Interviewer: A tryptophan sits in a loop beside the helices of this site. What protein does it belong to?

Designer: A helix-turn-helix domain protein from Tautonia, possibly just one domain of it. Every structure and verdict on binding here comes from computation, not measurement.

Interviewer: The target sequence is: MNRDVDAYRRVDADCSMPGEAMGSTPIGRVTWRLADIAEALGVSRRALERERSAGRLPKPDLTIGRMPLWRPETIRGWIERGGRP

The starting antibody Fv is: VH: EVQLQESGPSLVKPSQTLSLTCSVTGDSSTPPQLSWIRKFPGNKLEYMGYIIEELGAFYHPSLKSRISITRDTSKNQYYLQLNSVTTEDTATYYCASLKKDVWGAGTTVTVSS VL: DIVLTQSPATLSVTPGDSVSLSCRASQSIDYDLHWYQQKSHESPRLLIKYASELLSGIPSRFSGSGSGTDFTLSINSVETEDFGMYFCQQDYLLLFTFGGGTKLEIK

Co-folded model of the target and the binder:
């Protein structure tokens, strides 16, 4: 399936990308759903859901409708802390 | 479709830096996650670390002070550097895309004075 | 760190025997346990993912079971091509690990 990281740069959850975006601005330009995080990390979605329920996953950076979304830099920080709160 | 191949020196002296290259061929897609794994004499495997596009590299804590994993997307290559090697770093080194179950053939590195 | 302990370290059998290899995790890893085979002079090969999902092309004599902390790889009627090393590997959390391996050898 061609939903790898390169395809993800177009961001299904954020289809309105104004002009050429080179970084993390504006907010919400490149964001991940929980399933996207699982795919990127190579871990099961179930494990991430369990971590989120236990309060060990960072809070979402934003919500579109009822869909929580995380920026890659938020996930990077979480990983650098060893996946601990 | 995706093929991985390790390359680099087969002999490195203690205290030097071990540098290996993983070349990606076949499929035009670059794997989203690339891992380095080594097999010691005695058949033990160690997961050294991995690099994820957009997130960077992540390392086993025991190696964190002396390991570096990087990539060059224009060349479809990934690199492993391991500083200050000792004879205990003698191993066969693999690059792998575990999500796709694709492994390189491995390259044996001996660390010897 | 999540430690995976494989037993036995070595299993000597005659072709046709049925065997079970154990992998035990130091804490629950749900189903996030995978089994690899490595024959002499070859790279590792994935046999089973998520404890029990047999990969396409792997003979049906291989099967996996377990969840949480206790996992088993079973080989019904071992064939000569099955001898080699078997490793379990977990990816439940961010720090992935391998077990110490079980060597399956001819008696």
């Amino acid at each position: 399936m061609n939903r790898d990281v390169d395809a993800y740069r177009r961001v299904d959850a954020d289809c309105s990308m104004p002009g050429e975006a080179m970084g993390s601005t504006p907010i919400g330009r490149v964001t991940w759903r929980l399933a996207d995080i699982a795919e990127a990390l190579g871990v099961s979605r179930r494990a991430l859901e369990r971590e989120r329920s236990a309060g060990r996953l960072p809070k979402p950076d934003l919500t579109i409708g009822r869909m929580p979304l995380w920026r890659p830099e938020t996930i990077r920080g979480w990983i650098e802390r060893g996946g601990r709160p | 479709e995706v093929q991985l191949q390790e390359s680099g020196p087969s002999l490195v002296k203690p205290s030097q830096t071990l540098s290996l290259t993983c070349s990606v061929t076949g499929d035009s897609s670059t794997p989203p996650q690339l891992s380095w794994i080594r097999k010691f004499p005695g058949n033990k495997l160690e997961y050294m670390g991995y690099i994820i596009e957009e997130l960077g590299a992540f390392y086993h804590p025991s190696l964190k002070s002396r390991i570096s994993i990087t990539r060059d997307t224009s060349k479809n290559q990934y690199y492993l550097q391991l500083n200050s090697v000792t004879t205990e770093d003698t191993a066969t080194y693999y690059c792998a895309s575990l999500k796709k179950d694709v492994w390189g053939a491995g390259t044996t590195v001996t660390v010897s004075s | 760190d999540i430690v995976l302990t494989q037993s036995p370290a070595t299993l000597s059998v005659t072709p046709g025997d049925s065997v079970s290899l154990s992998c035990r995790a130091s804490q629950s890893i749900d189903y996030d346990l995978h089994w690899y085979q490595q024959k002499s002079h070859e790279s590792p090969r994935l046999l089973i993912k998520y404890a029990s999902e047999l990969l396409s092309g792997i003979p049906s004599r291989f099967s996996g079971s377990g969840s949480g902390t206790d996992f088993t790889l079973s080989i019904n009627s071992v064939e000569t091509e099955d001898f080699g090393m078997y490793f379990c590997q977990q990816d439940y959390l961010l720090l992935f690990t391998f077990g110490g391996g079980t060597k399956l050898e001819i008696k």

How do we name residues?

Designer: H: marks the heavy chain, L: the light chain, and target residues have no prefix. Numbering is sequential along each chain. Each variant is compared with the baseline, the best design so far. Initially that is the starting Fv, which has no reliable placement on the target.

Interviewer: What does L:D32->N do in CDR-L1?

Designer: The predicted effect is neutral. An amide replaces a charged group of similar shape, but neither version docks convincingly, so the baseline stays.

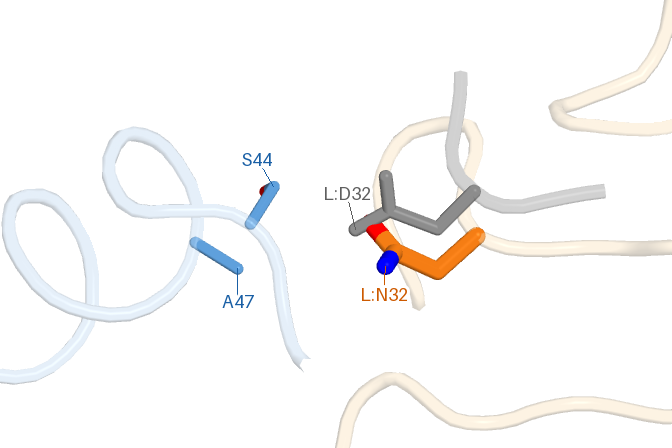
L:D32->N near target S44 and A47, with the old side chain gray, the new one orange and target residues blue. These views use one predicted model apiece and draw its polar contacts as dashes; only those that persist from model to model count as bonds in the text.

Interviewer: And H:Q33->I in CDR-H1, with L:L93->Q and L:F96->L in CDR-L3?

Designer: Their predicted effect is negative, and they are dropped. They trade polar and hydrophobic side chains and remove a ring, but without a trustworthy pose, contacts cannot explain the decline.

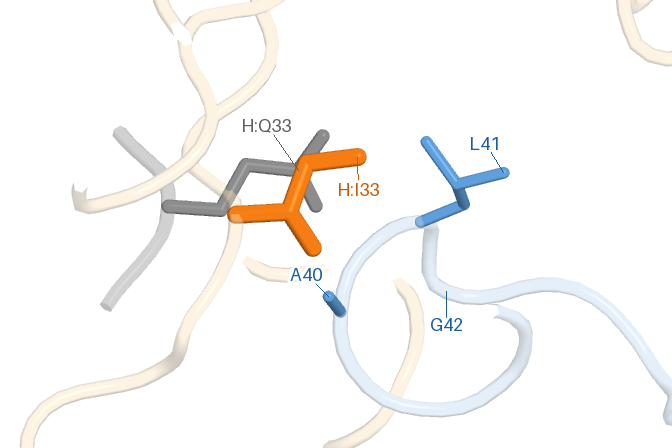
H:Q33->I near target A40, L41 and G42.

Interviewer: What about H:F58->D in CDR-H2 with L:Y31->F in CDR-L1?

Designer: The predicted effect is neutral again. One ring becomes an acid and another loses its hydroxyl, yet the Fv still has no settled position. Neither change is kept.

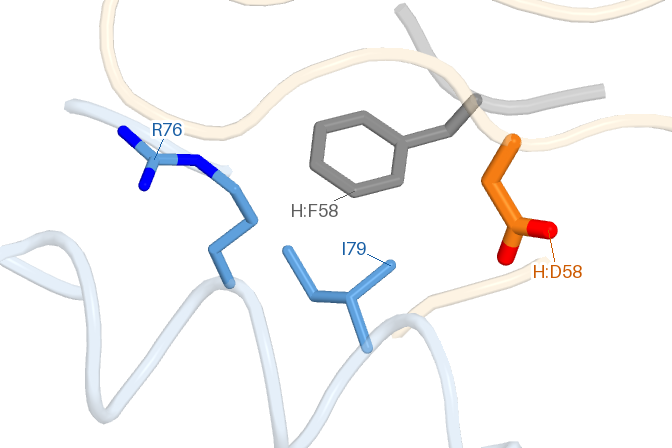
H:F58->D near target R76 and I79.

Interviewer: Suppose we combine H:I52->N and H:L55->M in CDR-H2 with H:K99->Y in CDR-H3.

Designer: That has a negative predicted effect, so the starting Fv remains the baseline. Docking is still uncertain, and no single change can be blamed.

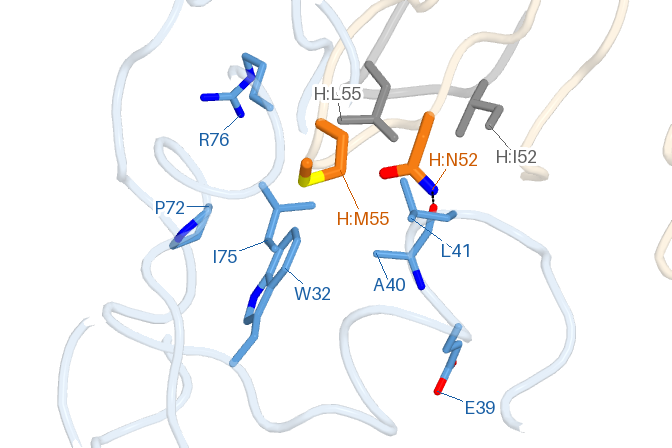
H:L55->M and H:I52->N with target residues including W32, L41 and I75.

Interviewer: How does H:F58->Y fare alone?

Designer: The predicted effect is positive, and it becomes the baseline. A credible pose appears, with the tyrosine resting against I79 and G82. A ring suits the hydrophobic I79, but phenylalanine has one too. The added hydroxyl forms no evident hydrogen bond, so the contacts don't explain why it helps.

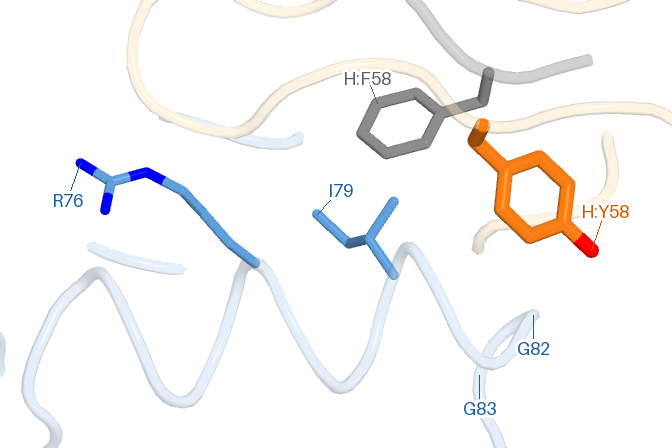
H:F58->Y with target R76, I79, G82 and G83.

Interviewer: What follows from H:P32->R in CDR-H1 and H:E53->K in CDR-H2?

Designer: This pair has a positive predicted effect and is carried forward. Neither old residue holds a consistent contact. Now H:R32 lies against A40, while H:K53 remains unengaged. The pose shifts, letting L:D32 hydrogen-bond to S44 and L:L94 meet I79. Arginine's reach, the loss of a rigid proline or the added positive charge could each contribute.

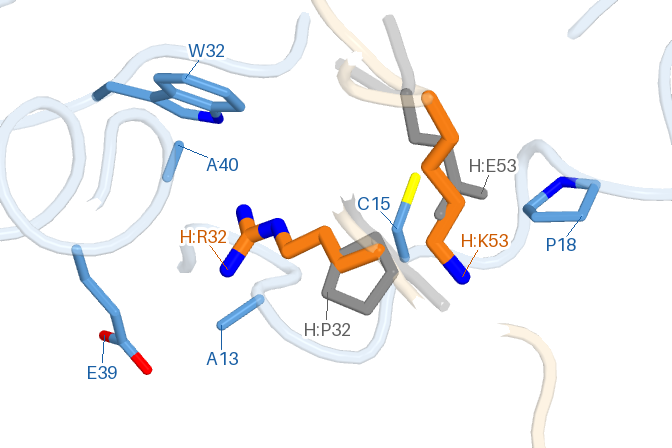
H:P32->R and H:E53->K with target residues including W32, E39 and A40, the old binder overlaid on the new pose.

Interviewer: In CDR-L3, what does L:Y92->F do?

Designer: Its predicted effect is neutral, so tyrosine stays. Tyrosine contacts A47 and hydrogen-bonds to R50. Phenylalanine cannot make that bond but lies against S44, A47 and R50, while H:L55 loses I79. The broader packing may offset the losses.

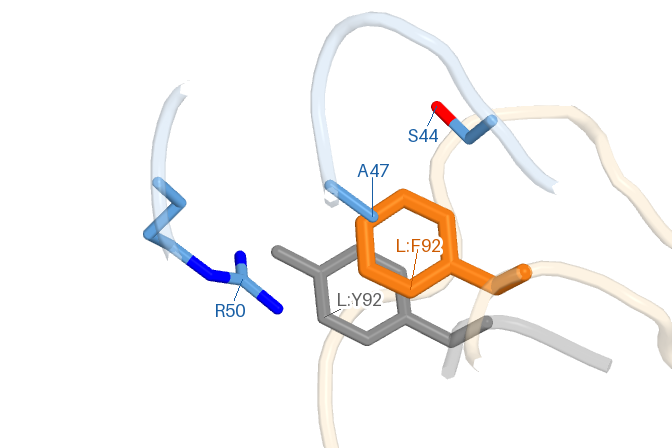
L:Y92->F with target S44, A47 and R50.

Interviewer: And L:Y92->E?

Designer: Here the predicted effect is positive, giving a new baseline. Glutamate exchanges the A47 contact and the hydrogen bond for a salt bridge with R50. L:D32 loses its bond to S44, and L:F96 its packing against V43. Since this is the only change, pairing with the arginine's charge seems to outweigh those costs.

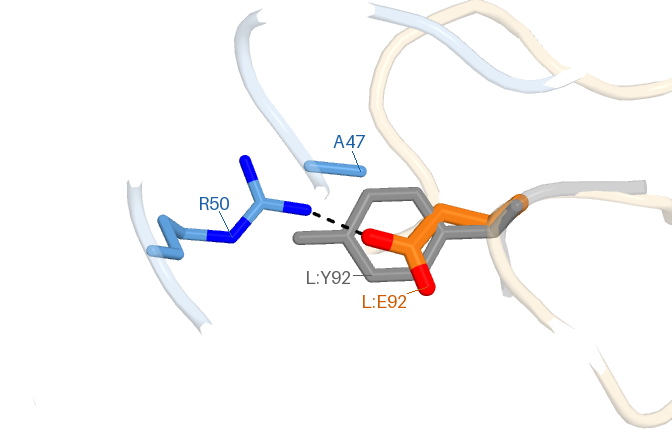
L:Y92->E with target A47 and R50.

Interviewer: What happens with L:L93->Q and L:F96->M?

Designer: The predicted effect is strongly negative, and both are discarded. Leucine sits against E51, whereas glutamine only grazes it and V43. Methionine brushes L41, G42 and V43, where phenylalanine just skims L41. The pose moves, restoring the L:D32 bond to S44, but H:L55 leaves L41 and H:K99 loses its hydrogen bond to the G42 backbone. Glancing contacts probably cannot replace those firmer ones.

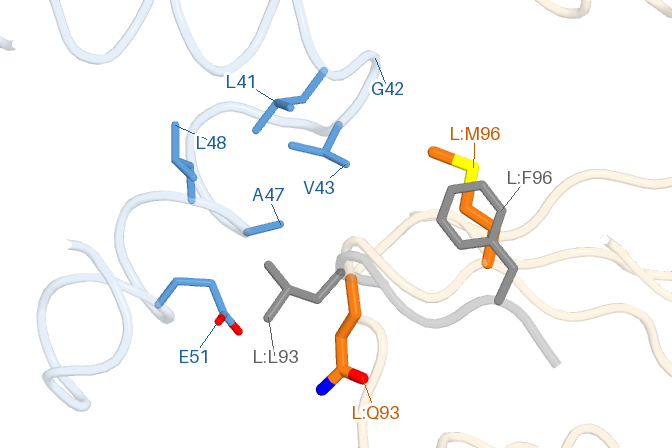
L:L93->Q and L:F96->M with target residues including L41, V43 and E51.

Interviewer: Consider H:Y58->I, L:E92->W and L:L93->Y together.

Designer: Together their predicted effect is positive, and all enter the baseline. H:I58 keeps I79 but gives up G82. L:W92 forfeits the salt bridge, instead covering S44, R46, A47 and R50 and making a backbone-to-backbone hydrogen bond with S44. L:Y93 extends beyond E51 to V43, A47 and L48.

Elsewhere, H:Q33 switches its hydrogen bonding from the backbone of L41 to that of E39 and A40, and H:Y50 takes up the L41 backbone. H:I52 loses A40 and H:L55 loses P72. Large rings plausibly suit this helix, where a small alanine leaves room and long side chains offer flanks to lean on, but the credit belongs to the whole set.

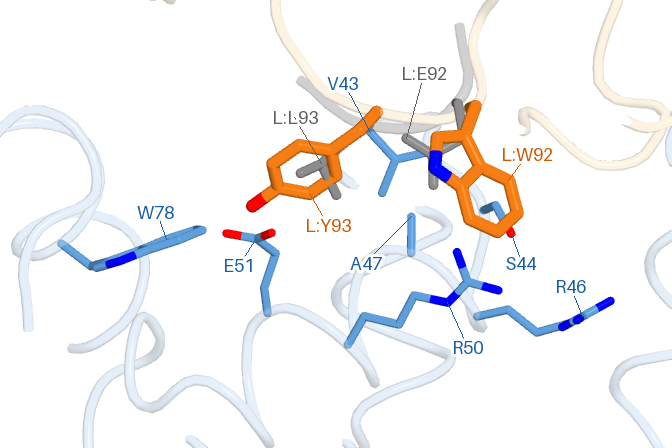
L:E92->W and L:L93->Y with target residues including S44, A47, R50 and E51, the old binder overlaid on the new pose.

Interviewer: How about H:K99->N with L:W92->E?

Designer: A large negative effect is predicted, so the baseline holds. The pose becomes unreliable. Lysine lies against G42 and bonds to its backbone, which the shorter asparagine may not reach, and glutamate lacks tryptophan's broad face. Yet glutamate helps in the earlier setting, so either its value depends on its neighbours or losing the lysine does the damage.

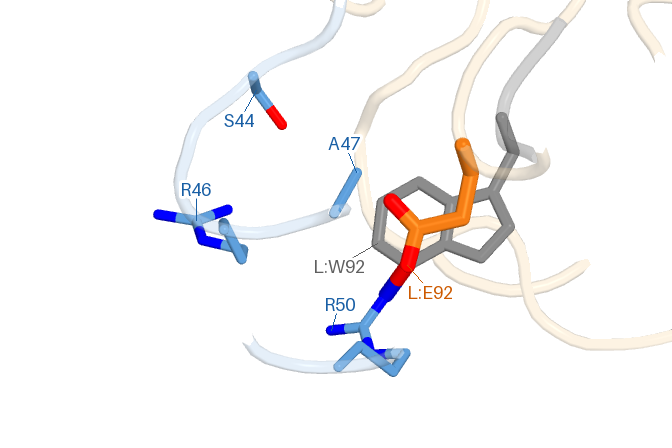
L:W92->E with target S44, R46, A47 and R50.

Interviewer: What comes of H:Y50->H, H:L55->V and L:Y93->N?

Designer: The predicted effect is sharply negative, and none is kept. No dependable pose survives. In the baseline, H:Y50 both touches L41 and bonds to its backbone, H:L55 nestles among W32, L41, I75, R76 and I79, and L:Y93 spans V43 to E51. Every replacement is smaller, so lost reach is a reasonable guess.

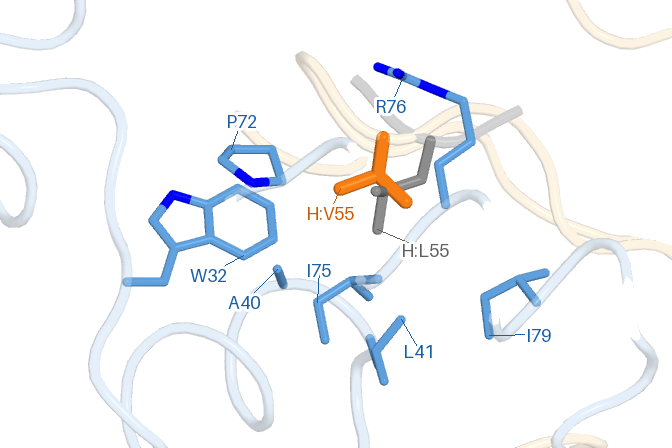
H:L55->V with target residues including W32, L41, I75 and I79.

Interviewer: And H:L55->M, H:A57->G and H:I58->M, all in CDR-H2?

Designer: They are set aside, with a strongly negative predicted effect. Docking again turns uncertain. All the original residues meet I79, although alanine does so only lightly. Methionines remain hydrophobic but are more flexible, and glycine frees the backbone, so the loop may lose the shape that fits this patch.

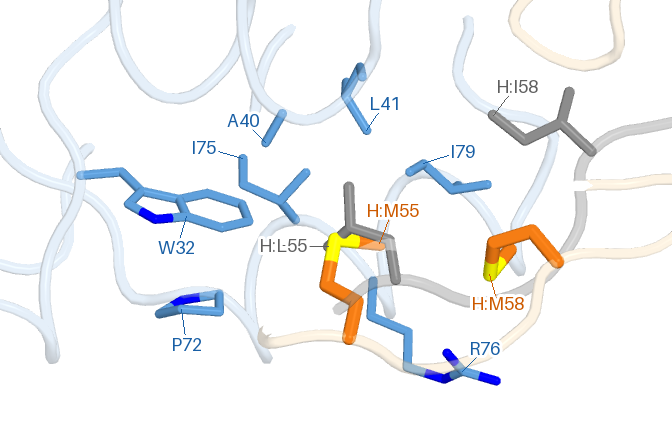
H:L55->M and H:I58->M with target residues including W32, L41 and I79.

Interviewer: What does H:K99->H do alongside L:Y31->K and L:D91->T?

Designer: The predicted effect is heavily negative, leaving the baseline in place. Histidine loses lysine's bond to G42 and merely brushes it and E39. Light-chain position 31 stays unengaged, and L:T91 skims G42 and V43 without aspartate's faint touch on S44.

As the pose shifts, H:Q33 returns from the E39 and A40 backbone to that of L41, and H:Y50 stops resting on L41. H:I52 regains A40 and H:L55 regains P72, apparently without compensating. The lost lysine bond is a plausible cause, though it is not isolated.

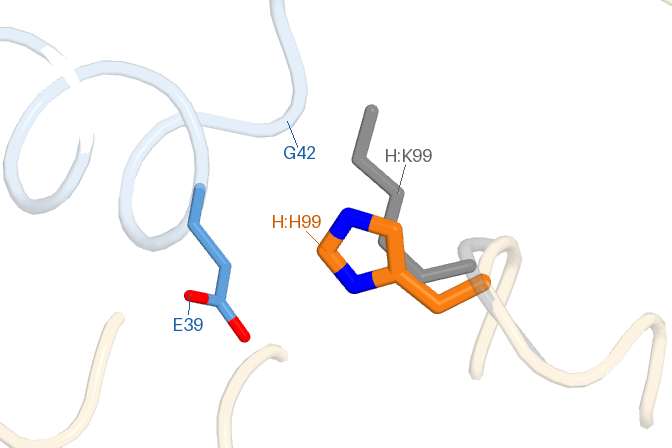
H:K99->H with target E39 and G42, the old binder overlaid on the new pose.

Interviewer: What about H:E54->H in CDR-H2?

Designer: This single change has a large negative predicted effect and is not kept. Histidine preserves the backbone hydrogen bond to R76 but loses glutamate's contact with W32. The pose moves, H:L55 parts from L41 and I79, and L:W92 loses its bond to S44. Glutamate's shape, or its charge near R76, may position the loop, although no salt bridge is seen.

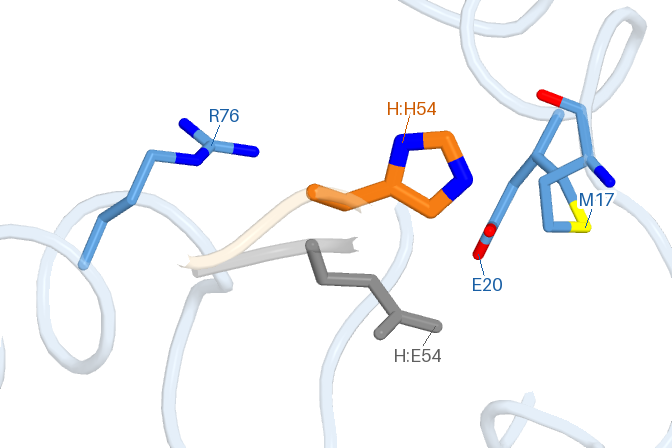
H:E54->H with target M17, E20 and R76, the old binder overlaid on the new pose.

Interviewer: Which design comes out best overall?

Designer: The one carrying H:P32->R, H:E53->K, H:F58->I, L:Y92->W and L:L93->Y. It is predicted to be far better than the start, with a confidently modelled interface.

Its sequence is: VH: EVQLQESGPSLVKPSQTLSLTCSVTGDSSTPRQLSWIRKFPGNKLEYMGYIIKELGAIYHPSLKSRISITRDTSKNQYYLQLNSVTTEDTATYYCASLKKDVWGAGTTVTVSS VL: DIVLTQSPATLSVTPGDSVSLSCRASQSIDYDLHWYQQKSHESPRLLIKYASELLSGIPSRFSGSGSGTDFTLSINSVETEDFGMYFCQQDWYLLFTFGGGTKLEIK

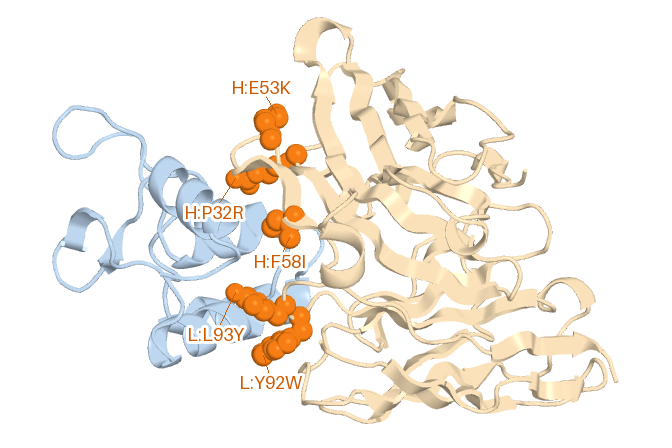
The whole final complex, with the target pale blue, the binder pale orange and side chains that differ from the start as orange spheres.

Interviewer: So what does this target want from a binder?

Designer: The predictions favor hydrophobic side chains on the patch around W32, L41, I75 and I79, with H:L55 at the centre, H:I52 and H:I58 alongside, and glutamate at H:54. Along the backbone from E39 to G42, they favor hydrogen-bond donors with enough reach: H:Q33, H:Y50 and H:K99, with H:R32 resting on A40.

From V43 to E51, they favor the large rings of L:W92 and L:Y93, supported by L:L94 and L:F96 at V43. Acids also suit the arginines there, as L:D30 pairs with R46 and L:E92, in an earlier baseline, with R50.

The clearest thing to avoid is histidine at H:54. The predictions also disfavor replacing H:K99 or H:L55, or putting a polar amide at L:93, though those warnings come only from combined changes.